# Designing a minibinder for the KH-like domain of Der

The target is the KH-like domain of the GTPase Der from Nitrobacter winogradskyi.

Target sequence: RRVATALLNRWFQQAVAASPPPAVSGRRLKLNYATQTKARPPSFVVFCSRADAVPESYLRYLVNSLRETFDLAGTPIRITLREKA

Starting binder: EFKYLKKYKKKFLKFVKLGIKEYEKTGEADTIDGKALILIYAYYNLMMDEKDNLSKKEQKEMEKEMMSFMMKIEKLEENPEKFEKFYEKLIS

In silico complex, binder last:
């Protein structure tokens, strides 16, 4: 159940473009890349500019879109946000 | 292959060492999945740290290299022996 990196990031860019995360203080949050870290359960890391500023509802949007796009219905999905160190 | 990684290899390795320290606490530093994430996150940190020192053209080139690096790691993970050899050579 590993999603190909090229397909994952094509989906990711399209999902963000279709519904950008809310701006914080007049600046948009940058969600840079997605990578799959585990196949079972499907676990993903999203690299971003400010992890603490991403709303829970936006994470739910991403999970739902990912599950629908890659036919992962009924599968627990983990998304973890990571900023630069 | 991987022009920017080679150019900034010392800084990349510093980020790899930070990732290894983080994952040693959980035992994940020895797993294929943990090593792959360590490398990918190290490159991401390198790119973000060098961003302001690069022209816009160079930033785009490095972004493409990041994607290529992630895809190479994905391919290598299909064969753990090849992945381990790549990992050891890269961090040596």
């Amino acid at each position: 159940r590993r999603v190909a990196t090229a397909l994952l990031n094509r989906w990711f860019q399209q999902a963000v473009a279709a519904s950008p995360p809310p701006a914080v203080s007049g600046r948009r949050l940058k969600l840079n890349y997605a990578t799959q870290t585990k196949a079972r359960p499907p676990s993903f890391v999203v690299f971003c500019s400010r992890a603490d500023a991403v709303p829970e509802s936006y994470l739910r949007y991403l999970v739902n879109s990912l599950r629908e796009t890659f036919d992962l219905a009924g599968t627990p999905i983990r998304i973890t946000l990571r900023e630069k160190a | 292959e991987f022009k920017y990684l080679k150019k900034y290899k010392k800084k990349f390795l510093k980020f790899v060492k930070l990732g290894i320290k983080e994952y040693e606490k959980t035992g994940e530093a020895d797993t294929i999945d943990g090593k792959a994430l360590i490398l990918i996150y190290a490159y991401y940190n390198l790119m973000m740290d060098e961003k302001d020192n690069l022209s816009k053209k160079e930033q785009k080139e490095m972004e493409k290299e990041m994607m290529s690096f992630m895809m190479k790691i994905e391919k290598l993970e299909e064969n753990p022996e090849k992945f381990e050899k790549f990992y050891e050579k890269l961090i040596s």

All structures and binding outcomes here are computer predictions, not measurements.

## 1. What does I40Y+Y41W+M70L+M71L do?

Prediction: The modelled interaction gets much weaker, and the starting binder remains the reference, the best design so far.

In the reference, binder Ile40 and Tyr41 rest against target Phe47, and Tyr41 also meets target Arg82 and hydrogen-bonds to the Glu83 backbone. Binder Met70 and Met71 touch target Tyr33 and Thr5, respectively. Larger rings may crowd Phe47, and branched leucines may fit less easily than flexible methionines, but the new design has no reliable placement to confirm either idea.

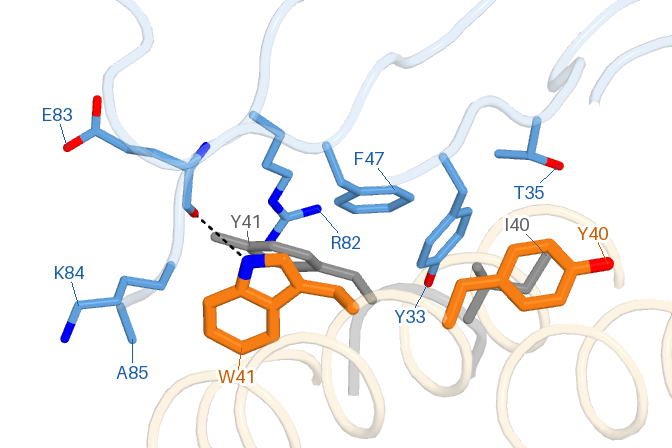
Y41W+I40Y near target Phe47 and Arg82, with old side chains gray, new ones orange and target residues blue. Here and below, any dashes link polar atoms that lie close in one sampled model; a bond that most other predictions lack is treated as absent in the text.

## 2. How does L37I+N45Y+D49H+M70H fare?

Prediction: Predicted affinity is far lower, so the reference stays.

Originally, binder Leu37 sits against target Thr37 and Val45, binder Asn45 hydrogen-bonds to the target's Ala85 backbone, and binder Asp49 grazes target Lys84. Polar histidine may be a poor substitute for binder Met70 beside target Tyr33. The new complex is too uncertain to read, however, and no replacement can be singled out.

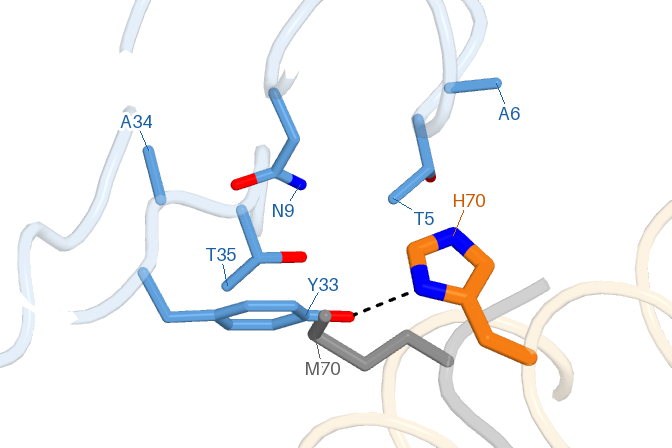
M70H with target Asn9, Tyr33 and Thr35.

## 3. What happens with E22Y+D49Q+E63L+E74Y?

Prediction: These replacements are predicted to weaken binding greatly, and none is kept.

All four remove a negative charge from the binder. Its Glu22 forms a salt bridge with target Arg82 in the reference, while its Glu74 touches target Ala4 and hydrogen-bonds to the side chain and backbone of Thr5. Binder Asp49 and Glu63 make only glancing contact. Losing the polar anchors is a plausible cause, though the new design's position is unreliable.

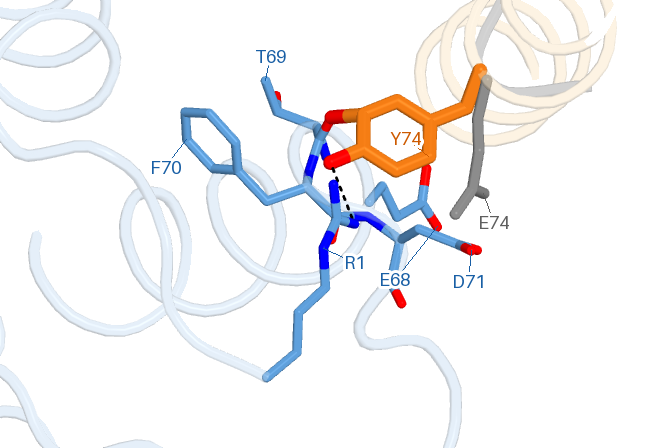
E74Y, with the old binder laid onto the new pose, near target Arg1, Glu68, Phe70 and Asp71.

## 4. What is the effect of Y41E+N45F?

Prediction: Predicted binding is reduced, and the starting binder is still the reference.

On binder helix 3, Glu41 stays against target Phe47 and gains a salt bridge with Arg82, while Phe45 lies along target Glu83, Lys84 and Ala85. Both old hydrogen bonds to the target backbone disappear, as does binder Met48's contact with Lys84. These losses may outweigh the gains.

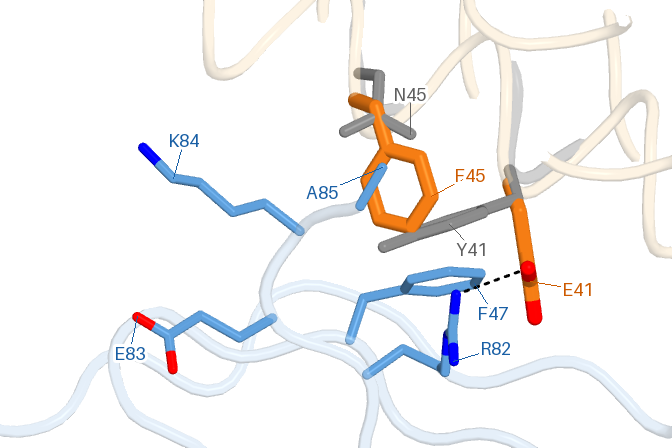
Y41E+N45F beside target Phe47 and Arg82 through Ala85.

## 5. What comes of E24K+D30E+L37F+Y41E?

Prediction: Predicted affinity is higher, and this design becomes the reference.

Binder Phe37 keeps leucine's contacts with target Thr37 and Val45 and also reaches Thr35 and Phe47, suggesting that a broad ring covers these strands more fully. Binder Glu41 again trades a backbone hydrogen bond for a salt bridge with target Arg82. Binder positions 24 and 30 make no lasting target contact, so the helix 3 replacements are the likelier contributors, though neither is tested alone.

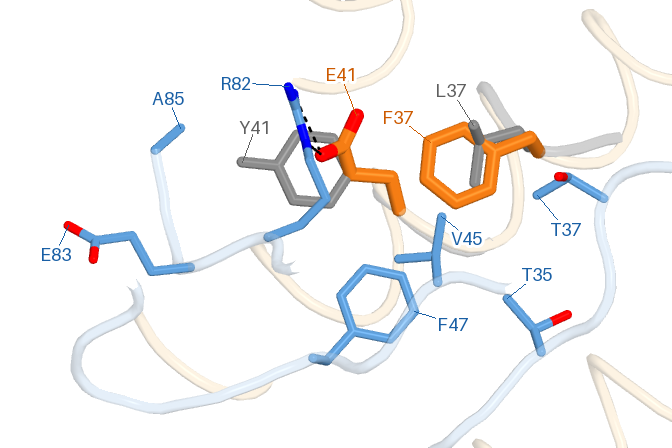
L37F+Y41E with target Thr35, Thr37, Val45, Phe47 and Arg82.

## 6. How does F37Y+E74D compare?

Prediction: The modelled interaction gets weaker, leaving design 5 as the reference.

Binder Tyr37 touches the same target residues as phenylalanine, but its hydroxyl may be costly to bury. The shorter binder Asp74 keeps the hydrogen bonds to target Thr5 while losing contact with Ala4. Elsewhere, target Tyr33 loses contact with binder Tyr44 and Met67. Either replacement could be responsible.

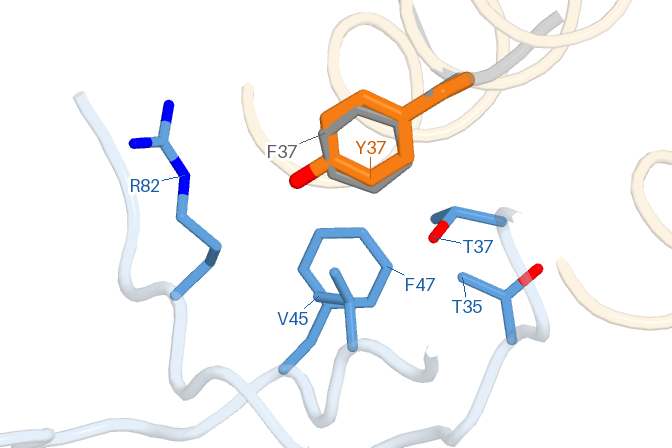
F37Y facing target Thr35, Thr37, Val45 and Phe47.

## 7. What does Y8N+Y44W do?

Prediction: This pair is predicted to weaken binding and is dropped.

Binder Tyr44 hydrogen-bonds to target Asn32 and the Cys48 backbone. Tryptophan still nestles against target Asn32, Tyr33 and Phe47 but makes neither bond, suggesting that tyrosine's hydroxyl matters. Binder position 8 lies in a loop with no persistent target contact, although replacing it could affect the fold.

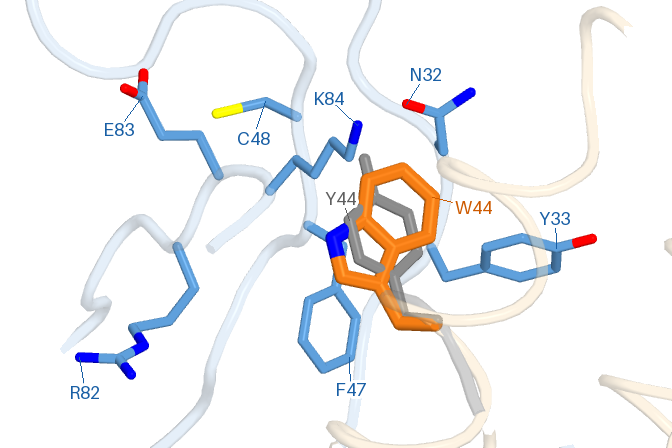
Y44W among target Asn32, Tyr33, Phe47 and Cys48.

## 8. What happens with Y43F+E74D?

Prediction: Predicted binding is essentially unchanged, so design 5 stays.

Neither ring at binder position 43 steadily touches the target, and binder Asp74 again preserves the hydrogen bonds to target Thr5. This hints that F37Y is the costlier replacement in design 6, unless Y43F is offsetting a penalty here.

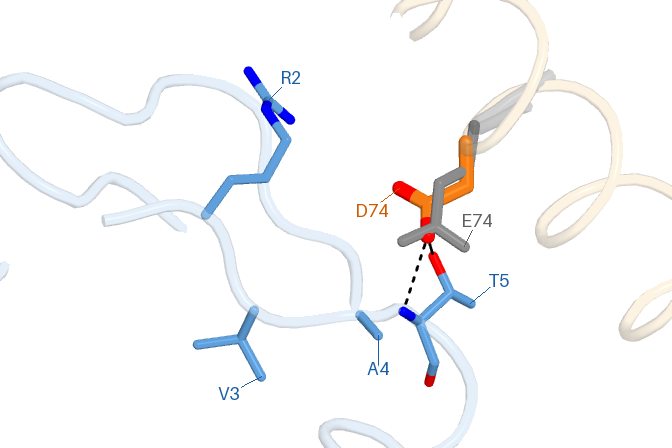
E74D beside target Ala4 and Thr5.

## 9. How does Y43F+M62F+E77M+L90M fare?

Prediction: Predicted affinity is about the same, and the reference holds.

Binder Met77 only brushes target Arg2, where glutamate forms a salt bridge. The other replaced positions stay off the interface. The bridge may be dispensable, or its loss may be balanced by new contacts, such as binder Phe15 against target Ala85.

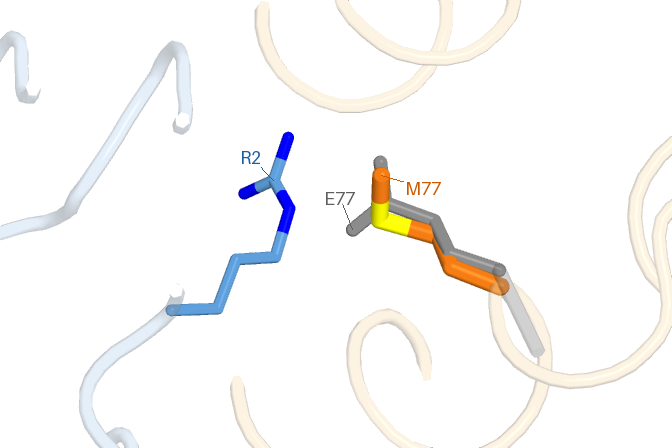
E77M next to target Arg2.

## 10. What is the effect of Y4M+Y43F?

Prediction: The modelled interaction gets stronger, making this the new reference.

Neither binder position, on helices 1 and 3, holds a target contact before or after, and a backbone hydrogen bond between binder Glu63 and target Tyr33 is lost. The contacts do not explain the gain. An effect on the binder's own fold is possible.

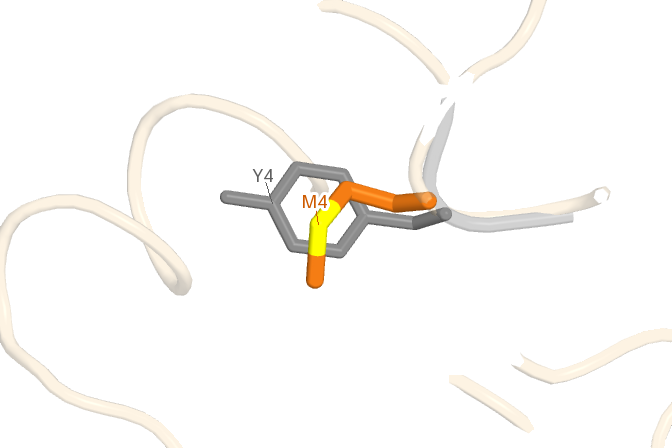
Y4M, with no target residue close enough to draw.

## 11. What comes of E22R+E74D?

Prediction: Predicted binding is reduced relative to design 10, which remains the reference.

Arginine at binder position 22 turns the salt bridge with target Arg82 into a meeting of positive charges. Binder Asp74 keeps its hydrogen bonds to target Thr5 and loses Ala4, as in the neutral design 8. Repulsion is therefore the likelier cause, though the shorter acid may contribute.

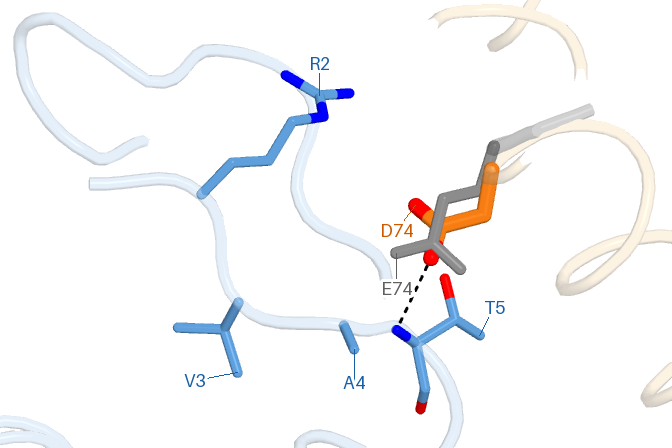
E74D with target Arg2, Val3, Ala4 and Thr5.

## 12. How does M62F+L90M compare?

Prediction: Predicted affinity is lower, and neither replacement is carried forward.

These positions on binder helices 4 and 5 make no sustained target contact. Binder Lys51 now sits near target Lys30, a possible repulsion, but the contacts offer no direct explanation. The same pair appears in the neutral design 9, so its effect may depend on the surrounding sequence.

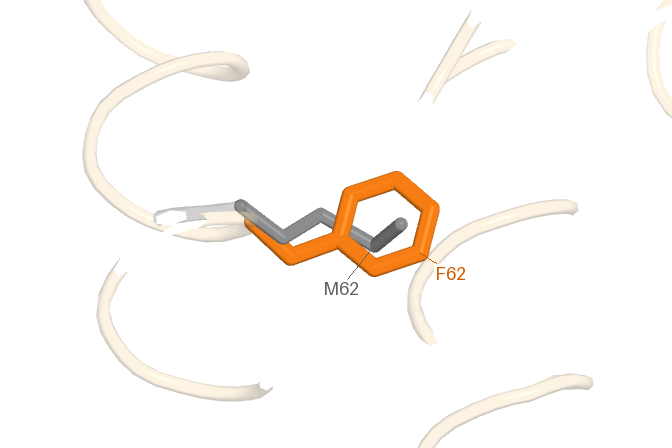
M62F, with no target residue near enough to show.

## 13. What does Y23H+Y44W do?

Prediction: The pair is predicted to weaken binding, so design 10 stays.

Binder Tyr23 hydrogen-bonds to target Arg82, which the shorter histidine hardly reaches, and binder Glu22 loses its salt bridge there too. Binder Trp44 touches target Asn32 and Cys48 without tyrosine's hydrogen bonds. Both designs with Trp44 fare worse, consistent with a preference for tyrosine, although each carries another replacement.

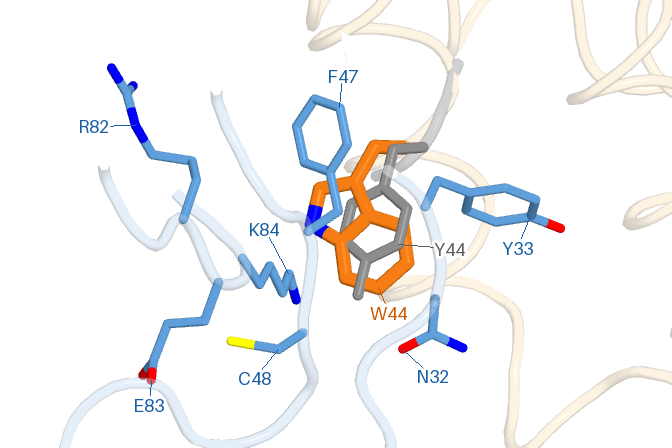
Y44W beside target Asn32, Tyr33, Phe47 and Cys48.

## 14. What happens with M71I+E77Q?

Prediction: Predicted binding is slightly improved, and both replacements are kept.

On binder helix 4, Ile71 leans on target Thr5 just as methionine does, and Gln77 only skims target Arg2, like Glu77 in the current reference. The more rigid isoleucine may fit a little better, but the unchanged contacts leave this small gain unexplained.

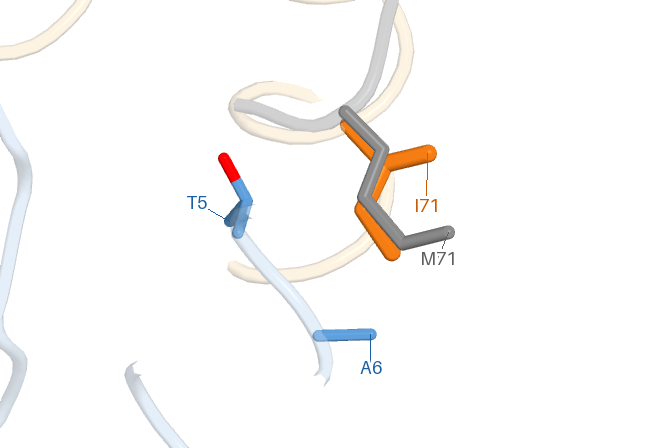
M71I near target Thr5 and Ala6.

## The final design

Design 14 is the best overall, with predicted affinity far higher than the starting binder's. It carries Y4M+E24K+D30E+L37F+Y41E+Y43F+M71I+E77Q, and its interface is modelled with confidence.

Final sequence: EFKMLKKYKKKFLKFVKLGIKEYKKTGEAETIDGKAFILIEAFYNLMMDEKDNLSKKEQKEMEKEMMSFMIKIEKLQENPEKFEKFYEKLIS

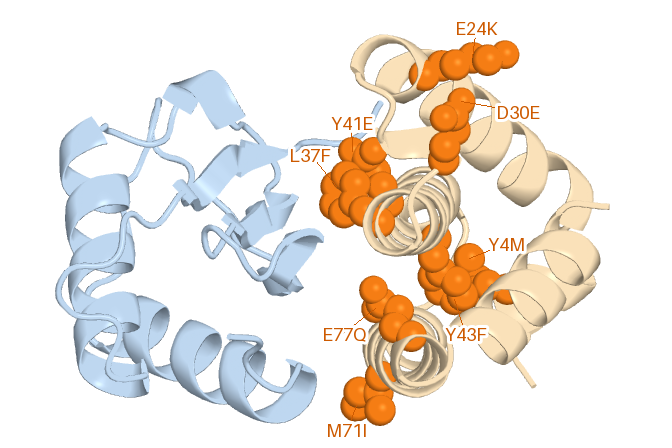
The whole final complex, with the target pale blue, the binder pale orange and side chains that differ from the start as orange spheres.

## What this target wants from a binder

The predictions favor hydrophobic cover over the target's strands. Binder Phe37 spans target Thr35, Thr37, Val45 and Phe47, with binder Ile40 also against Phe47. Binder methionines 47, 66, 67 and 70 gather around target Tyr33. At binder position 44, tyrosine combines ring contact with hydrogen bonds to target Asn32 and Cys48.

Around this core, they favor acids facing the target's positive charges: binder Glu22 and Glu41 at Arg82, Glu28 at Lys38, and Asp33 at Arg2. Binder Tyr23 adds a hydrogen bond to target Arg82, and binder Asn45 bonds to the target's Ala85 backbone. Target Thr5 takes hydrogen bonds from binder Glu74 and nonpolar contact from binder Ile71.

The predictions disfavor designs with a positive charge at binder position 22, tryptophan at 44, an aromatic ring at 45, or tyrosine in place of Phe37. Positions away from the interface also deserve care, since they shift predicted binding in both directions. Every design changes several residues at once, so these single-position preferences remain inferences.